Student: One alanine, in a loop of a gammaproteobacterial phosphohistidine phosphatase, has binder side chains crowded around it. The phosphatase is our target, and the binder is an 82-residue miniprotein.

The target sequence: MQRLVLFRHGVAQDPDAGVSDVARALTDKGRKKTDKAARGLASMLGSVDVLVSSPLLRALQTTDLLEEQLHAGVRLESDLLEPAGSPEALLEWVAGQDAELLVLVGHEPLLNLVAGLALTGKPCSMLAFKKAGACLLEFPGKAAPGTGLLRWHMTPAQVPRPRSTEAD

The starting binder: MNLEEIEAKARKLYVEGQKEFLEAKSYLESDPEYTAVESQFGFQRAKKIYDLQIENGGDPELIQKIKDLAELFYNLVIKASS

Predicted starting complex, target first:
């Protein structure tokens, strides 16, 4: 059984901010909301085998915030997660990993298309990922088209708030 | 697939892809999610043909046309997905 978390990068500088798309960074508000979502996600997940980021700066920064909260066995970068990436190539890559739980940080439209591929067998738009939003897909075996189950899909506002940890 | 078949597909893709690009772009303000999805599909089709052309030694001018088309789609994905 493989489990796949698809996580959309946090709120970044506007495209008109005078920087290249590759260099668009998270805003201060984007960092705060992403950190909150990361804490909530960590409370819902056990050990993460693989944490993978798109190479774009806003995804890398989002992944840094997730890594502070998640206990990942390995962290990777992959251009398969870029906005115009192939949903088929990404899902095939996931299937090839010796990993039970993967967290992938990427962009629209790719994340929606790979979720649609997993759920229906064809790339399609089914979910509305907010920035710093995520979903969990479960597969009975290795990831394959049309074999996924959607366990949850949440905006950052919907992610559970972690309780305070008391000493003991 | 042989080179003759690859180049025939590339010529067809160039003509049809330009039309598909303009159609996708026309929705950028009214339906940016549609633009993003259609542009991603266009980019992936162009990239596949480009890779085949490079691997098989295709005509350099046609390769450049397919590369330019792929860049148009890629940039539209980025613009629509902000």
């Amino acid at each position: 059984m493989q489990r796949l978390v698809l996580f959309r990068h946090g709120v970044a500088q506007d495209p008109d901010a005078g920087v290249s798309d590759v260099a668009r960074a998270l805003t201060d508000k984007g960092r705060k909301k992403t950190d909150k979502a990361a804490r909530g996600l960590a409370s819902m997940l056990g050990s993460v085998d693989v944490l993978v980021s798109s190479p774009l700066l806003r995804a890398l920064q989002t992944t840094d915030l997730l890594e502070e909260q998640l206990h990942a066995g390995v962290r990777l970068e992959s251009d398969l997660l870029e906005p115009a990436g192939s949903p088929e190539a990404l899902l095939e890559w996931v299937a090839g990993q010796d990993a039970e739980l993967l967290v992938l940080v990427g962009h629209e439209p790719l994340l929606n298309l790979v979720a649609g591929l997993a759920l229906t067998g064809k790339p399609c738009s089914m979910l509305a990922f907010k920035k710093a939003g995520a979903c969990l897909l479960e597969f009975p075996g290795k990831a394959a088209p049309g074999t996924g189950l959607l366990r949850w899909h949440m905006t950052p506002a919907q992610v559970p708030r972690p309780r305070s940890t008391e000493a003991d | 697939m042989n080179l003759e078949e690859i180049e025939a597909k590339a010529r067809k893709l160039y003509v049809e892809g330009q039309k598909e690009f303009l159609e996708a772009k026309s929705y950028l303000e009214s339906d940016p999610e549609y633009t993003a999805v259609e542009s991603q599909f266009g980019f992936q089709r162009a990239k596949k043909i480009y890779d085949l052309q490079i691997e098989n030694g295709g005509d350099p001018e046609l390769i450049q046309k397919i590369k330019d088309l792929a860049e148009l789609f890629y940039n539209l994905v980025i613009k629509a997905s902000s």

How do they meet?

Tutor: Every structure and effect here is predicted, and none rests on measured binding. That alanine is the target's A84. The binder's Q40, F43 and Q44 reach it from helix 2, and Y74 and V77 from helix 3. Helix 2 also covers the target's P109 and L113.

Student: In the first round, is the binder swap Q44->R bad news for binding?

Tutor: Yes, predicted binding suffers badly. The glutamine hydrogen-bonds to the target's A84 backbone and rests against S86. With arginine, the binder cannot be placed reliably, so there are no contacts to explain the loss. The starting design remains our reference, the best so far.

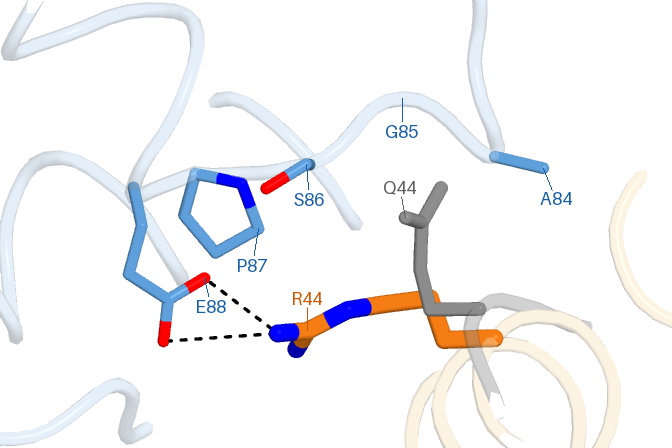
Q44->R beside target residues A84 to E88, with the old side chain gray, the new one orange and the target's residues blue. Here and below, any dashes link polar atoms that lie close in one sampled model; only those that persist from model to model count as bonds in the text.

Student: Is Q40->H predicted to improve on the reference?

Tutor: Yes, it is an improvement, and H40 is carried forward. Both side chains sit against the target's A84, P109 and L113. The glutamine's hydrogen bond to the target's G85 backbone disappears, and binder F41 leaves target L113. The flat ring may suit this nonpolar patch better, but the contacts alone don't explain the gain.

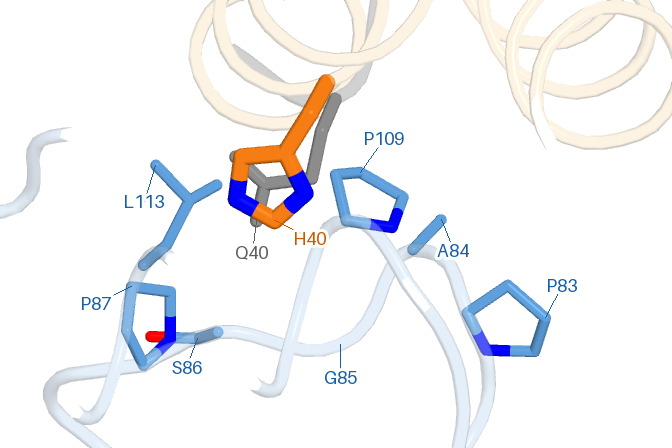
Q40->H among target residues A84, G85, P109 and L113.

Student: Does Q44->F show enhanced affinity over the new reference?

Tutor: No, predicted affinity is diminished. Phenylalanine lies along the target's G85 and S86 but cannot keep the hydrogen bond to A84, and binder V37 loses target L113. The ring seems a poor trade for a polar contact, so Q44 stays.

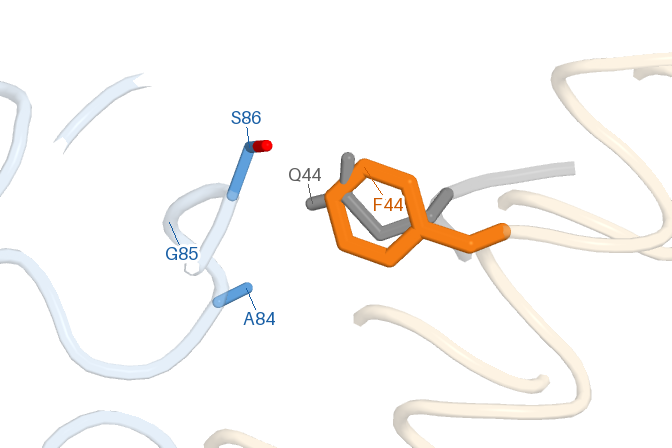
Q44->F beside target residues A84, G85 and S86.

Student: Does V77->M reduce how well the binder holds on?

Tutor: No, the modelled hold becomes firmer, and M77 joins the reference. Valine touches the target's P83 and P109, while the longer, flexible methionine also reaches A84. Binder H40 gains a hydrogen bond to the target's P83 backbone, binder Y74 gains one to target D21, and binder F41 returns to target L113. Although binder Q44 leaves target S86, filling this space appears to seat both helices better.

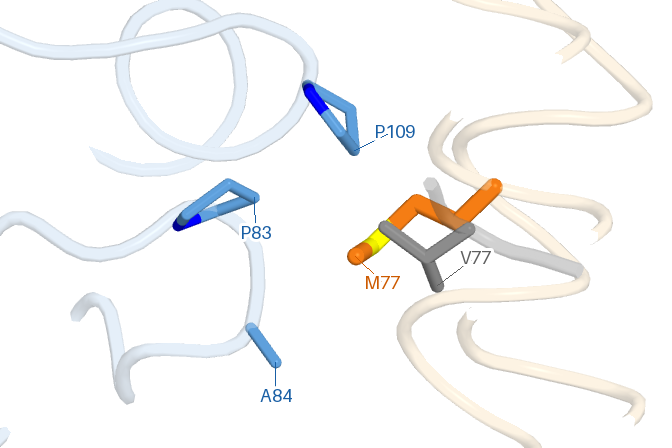
V77->M against target residues P83, A84 and P109.

Student: After S82->N, does the binder attach better than before?

Tutor: No, it is predicted to attach about as before, so S82 stays. This last residue of the binder leans on the target's P15. Asparagine keeps that contact and adds hydrogen bonds to the target's D14, R24 and K131. At a chain end, such bonds may do little more than replace bonds to water.

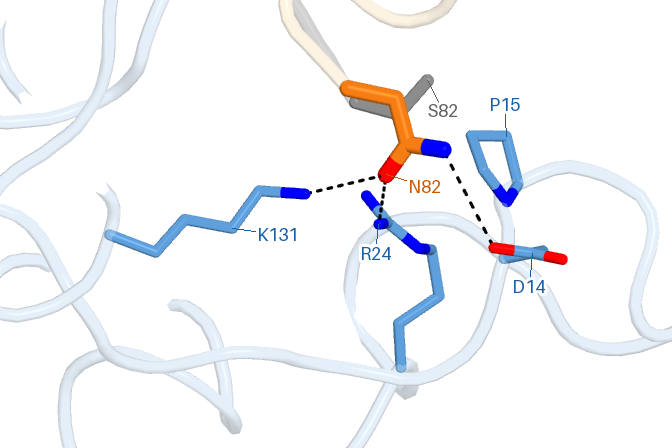
S82->N near target residues D14, P15, R24 and K131.

Student: Is Q44->R bad news for binding on the present reference?

Tutor: No, good news: predicted binding rises, and R44 is kept. Glutamine's bond to the target's A84 backbone gives way to packing and a hydrogen bond with S86, plus a salt bridge with E88. The same swap fares badly in the starting design, so its value evidently depends on the binder's H40, M77 or both.

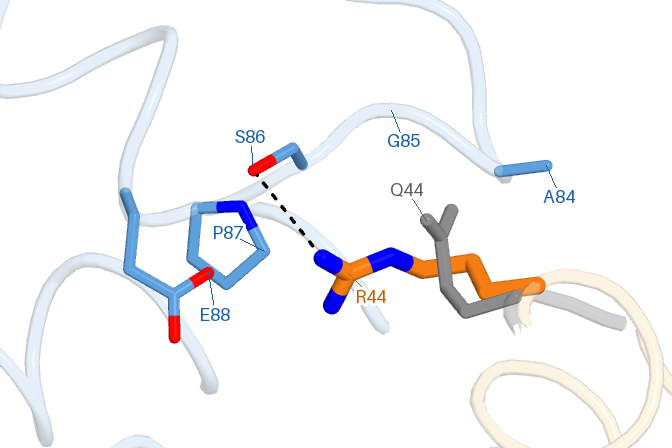
Q44->R near target residues A84, S86 and E88.

Student: Is V37->F expected to be an improvement on that reference?

Tutor: No, a step backward. This helix 2 valine touches the target's L113, and phenylalanine spreads onto P109, N112, C124 and S125 too. The wider contact doesn't account for the loss, though the ring may be too bulky to sit comfortably.

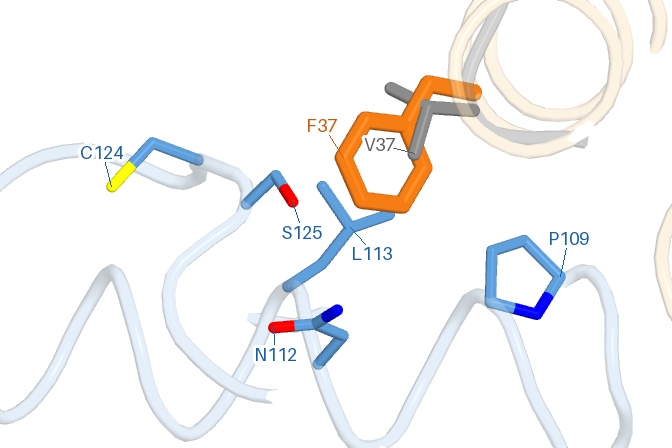
V37->F among target residues P109, N112, L113, C124 and S125.

Student: Does R44->K enhance affinity?

Tutor: No, computed affinity is diminished. Lysine keeps the positive charge and still touches the target's S86, but loses the hydrogen bond there and the salt bridge with E88. Arginine's longer reach and broad, branched tip probably matter as well as its charge.

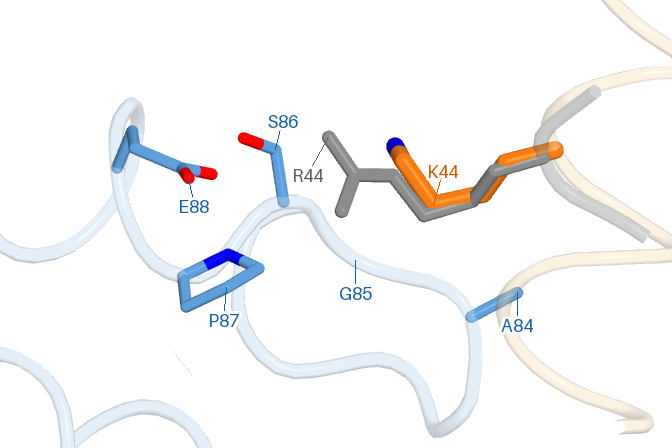
R44->K beside target residues S86, P87 and E88.

Student: Does M77->V loosen the binder's hold?

Tutor: Yes, the predicted hold is greatly reduced. Valine keeps the target's P109 but lets go of P83 and A84. Binder H40 loses its bond to target P83, and binder R44 loses its hydrogen bond and salt bridge. This suggests that methionine helps position the arginine, which would fit the first round, where R44 also comes with V77.

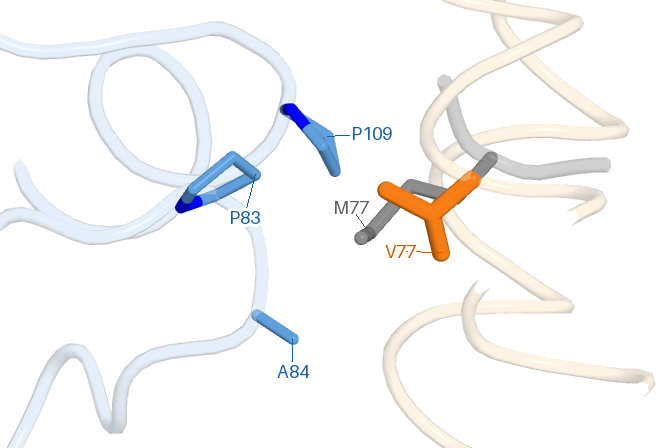
M77->V against target residues P83, A84 and P109.

Student: Does the binder attach better after R44->F?

Tutor: No, it is predicted to attach far less well. The ring rests on the target's S86, but it has no donor for a hydrogen bond and no charge to pair with E88. Packing alone seems insufficient here.

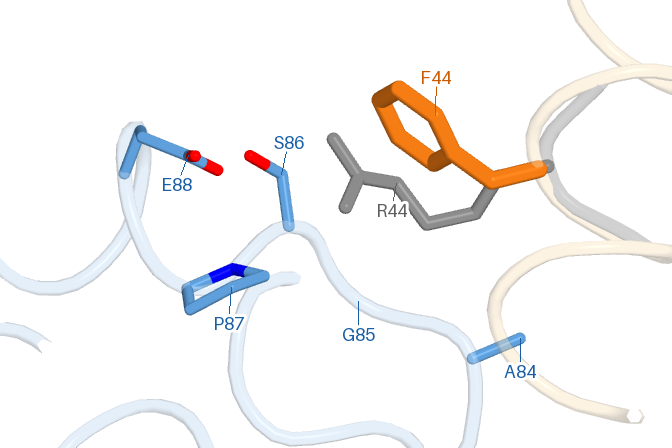
R44->F along target residues A84 to E88.

Student: And is R44->Y bad news for binding?

Tutor: Yes, modelled binding suffers heavily. Tyrosine touches the target's S86, yet its hydroxyl replaces neither of arginine's polar interactions. Binder H40 also loses its bond to the target's P83 backbone, which may add to the cost.

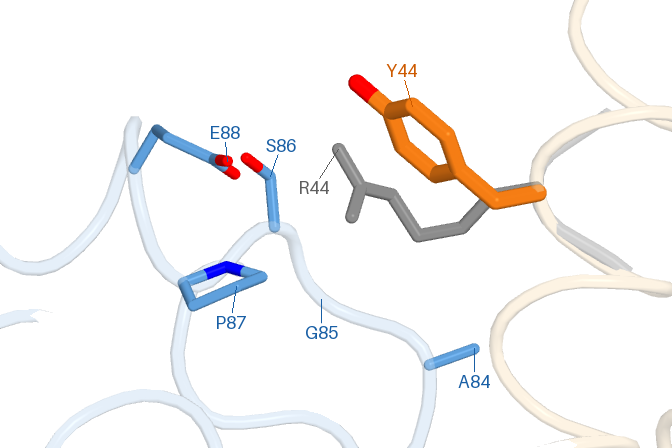
R44->Y along target residues A84 to E88.

Student: Is F43->Q predicted to improve on the reference?

Tutor: No, it is a step backward. Phenylalanine lies against the target's A84, and glutamine keeps that contact while adding a hydrogen bond to its backbone. However, the binder's H40 and R44 lose their hydrogen bonds to the target's P83 and S86, and binder Y74 stops packing against target D21. The ring may be bracing its neighbours.

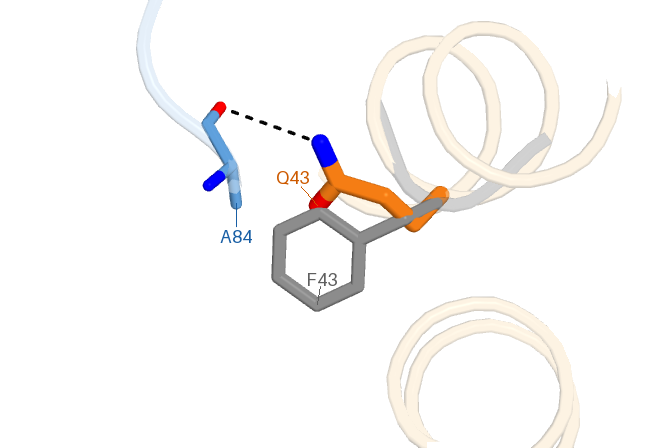
F43->Q beside target residue A84.

Student: Does the R44->E variant show enhanced affinity?

Tutor: No, expected affinity is diminished. The salt bridge is replaced by a negative charge near the target's negative E88, which probably repels it, and the contacts with S86 vanish. Over on helix 3, the binder's Y74 and I78 lose the target's D21 and P15, respectively.

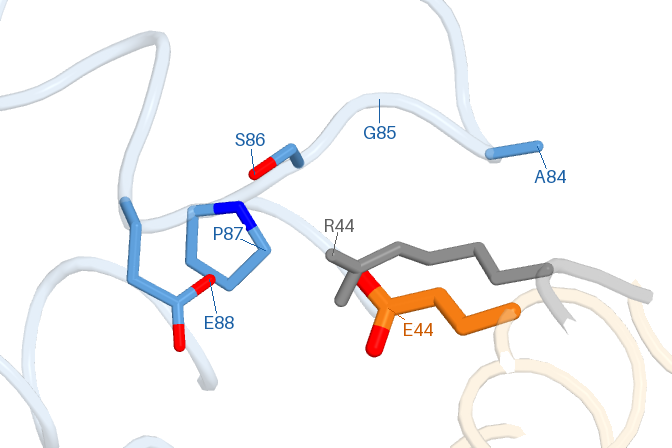
R44->E near target residues S86, P87 and E88.

Student: Does I78->R weaken the hold on the target?

Tutor: Yes, the computed hold is reduced. Isoleucine fits against the target's P15, D21 and P83, and arginine gives up that packing for a salt bridge with D21. Meanwhile, binder R44 exchanges its bonds to the target's S86 and E88 for one to the A84 backbone. The new charge pair apparently cannot repay those losses.

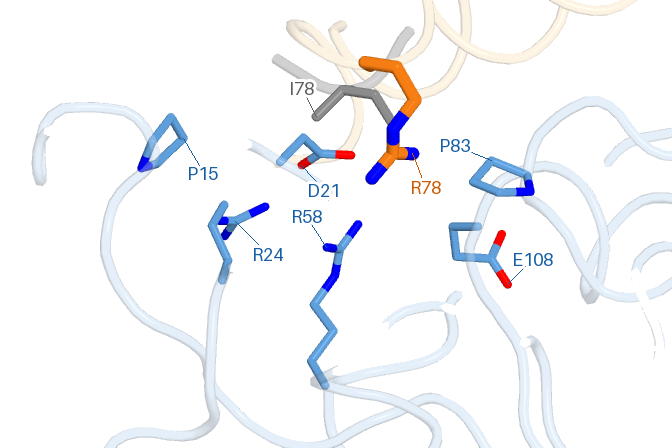
I78->R among target residues including P15, D21 and P83.

Student: After S82->D, does the binder attach any better?

Tutor: No, about as before in the prediction, and serine stays. Aspartate keeps the contact with the target's P15 and forms salt bridges with R24 and K131, while its backbone also bonds to K131. It sits near the target's negative D14, which may offset this. Since asparagine makes little difference either, the simpler inference is that extra polar contacts count for little at this chain end.

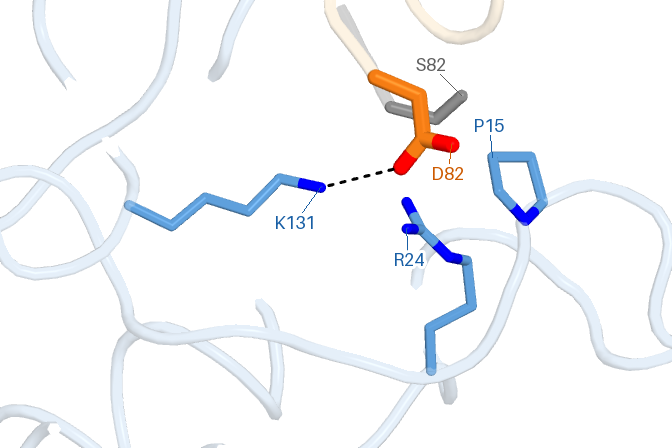
S82->D near target residues P15, R24 and K131.

Student: Is R44->M bad news for binding?

Tutor: Yes, predicted binding suffers. Methionine stretches along the target's S86 and P87 without arginine's hydrogen bond or salt bridge, and binder H40 loses its bond to target P83. Length and flexibility seem no substitute for arginine's tip.

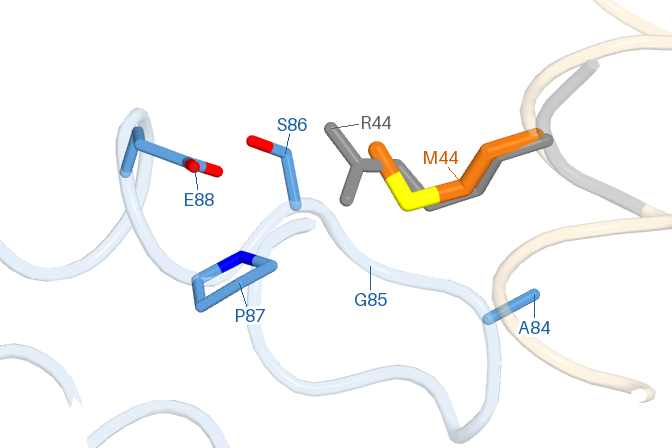
R44->M beside target residues S86, P87 and E88.

Student: Is M77->Y predicted to be an improvement?

Tutor: No, a large step backward. Methionine nestles among the target's P83, A84 and P109, whereas the tyrosine variant has no trustworthy bound arrangement. A rigid ring may not fit that space, but there are no contacts to confirm it.

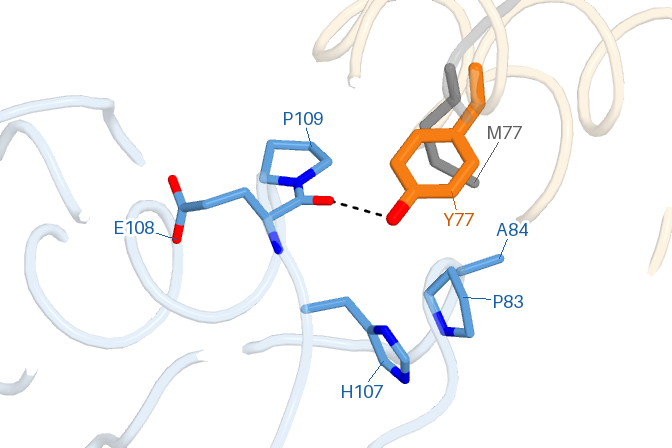
M77->Y among target residues P83, A84, H107, E108 and P109.

Student: Does F41->L give enhanced affinity over the reference?

Tutor: No, modelled affinity is diminished. From helix 2, phenylalanine reaches the target's L113, while the smaller leucine makes no lasting contact with the target. Binder H40 loses its bond to target P83, and binder R44 trades its bonds to the target's S86 and E88 for one to the A84 backbone. The ring may help keep the whole helix aligned.

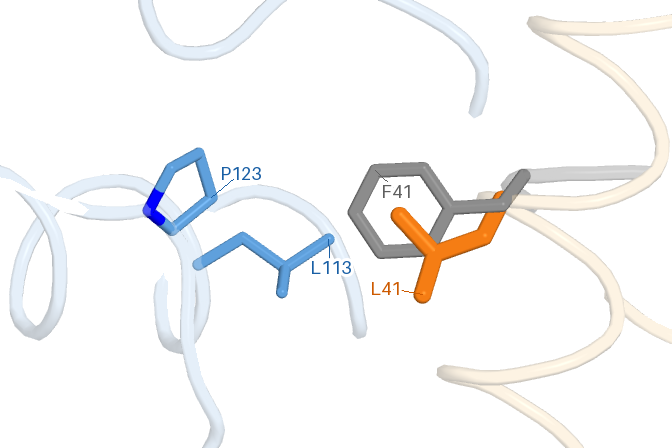
F41->L near target residues L113 and P123.

Student: Which design comes out best overall?

Tutor: The one carrying Q40->H/Q44->R/V77->M. It is predicted to bind far better than the start, and its interface is modelled with confidence.

Its sequence: MNLEEIEAKARKLYVEGQKEFLEAKSYLESDPEYTAVESHFGFRRAKKIYDLQIENGGDPELIQKIKDLAELFYNLMIKASS

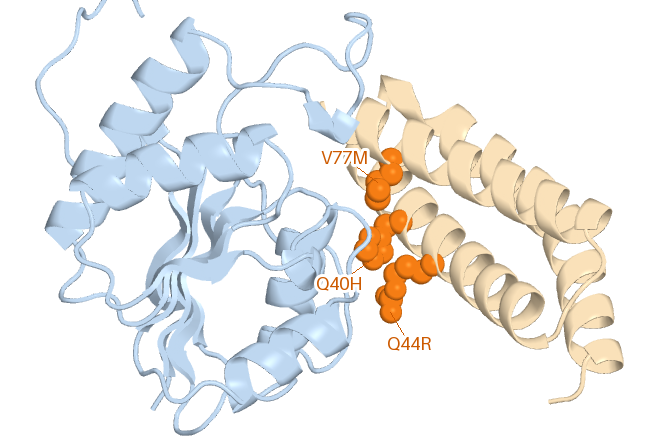
The whole final complex, with the target pale blue, the binder pale orange and the side chains of Q40->H/Q44->R/V77->M as orange spheres.

Student: So what does this target want from a binder?

Tutor: The predictions favor close, mostly nonpolar packing over the target's P83, A84, P109 and L113. At the centre, binder position 77 does best with flexible methionine, and position 40 with histidine, which in the final design also hydrogen-bonds to the backbone of the target's P83 and G85. With those in place, binder position 44 favors arginine, which reaches the target's S86 and E88.

Around that centre, the predictions favor keeping the binder's compact V37, aromatic F41 and F43, and nonpolar I78. Its A36, Y74 and S81 also touch the target, but no swap tests them, and position 82 accepts serine, asparagine or aspartate about equally.

They argue against a large ring at binder position 37 or 77, a shorter side chain at 41 or 77, and replacing R44 once the centre supports it, even with lysine. They also discourage giving up a nonpolar side chain at 43 or 78 for a new hydrogen bond or salt bridge, since in both cases contacts are lost elsewhere in the interface.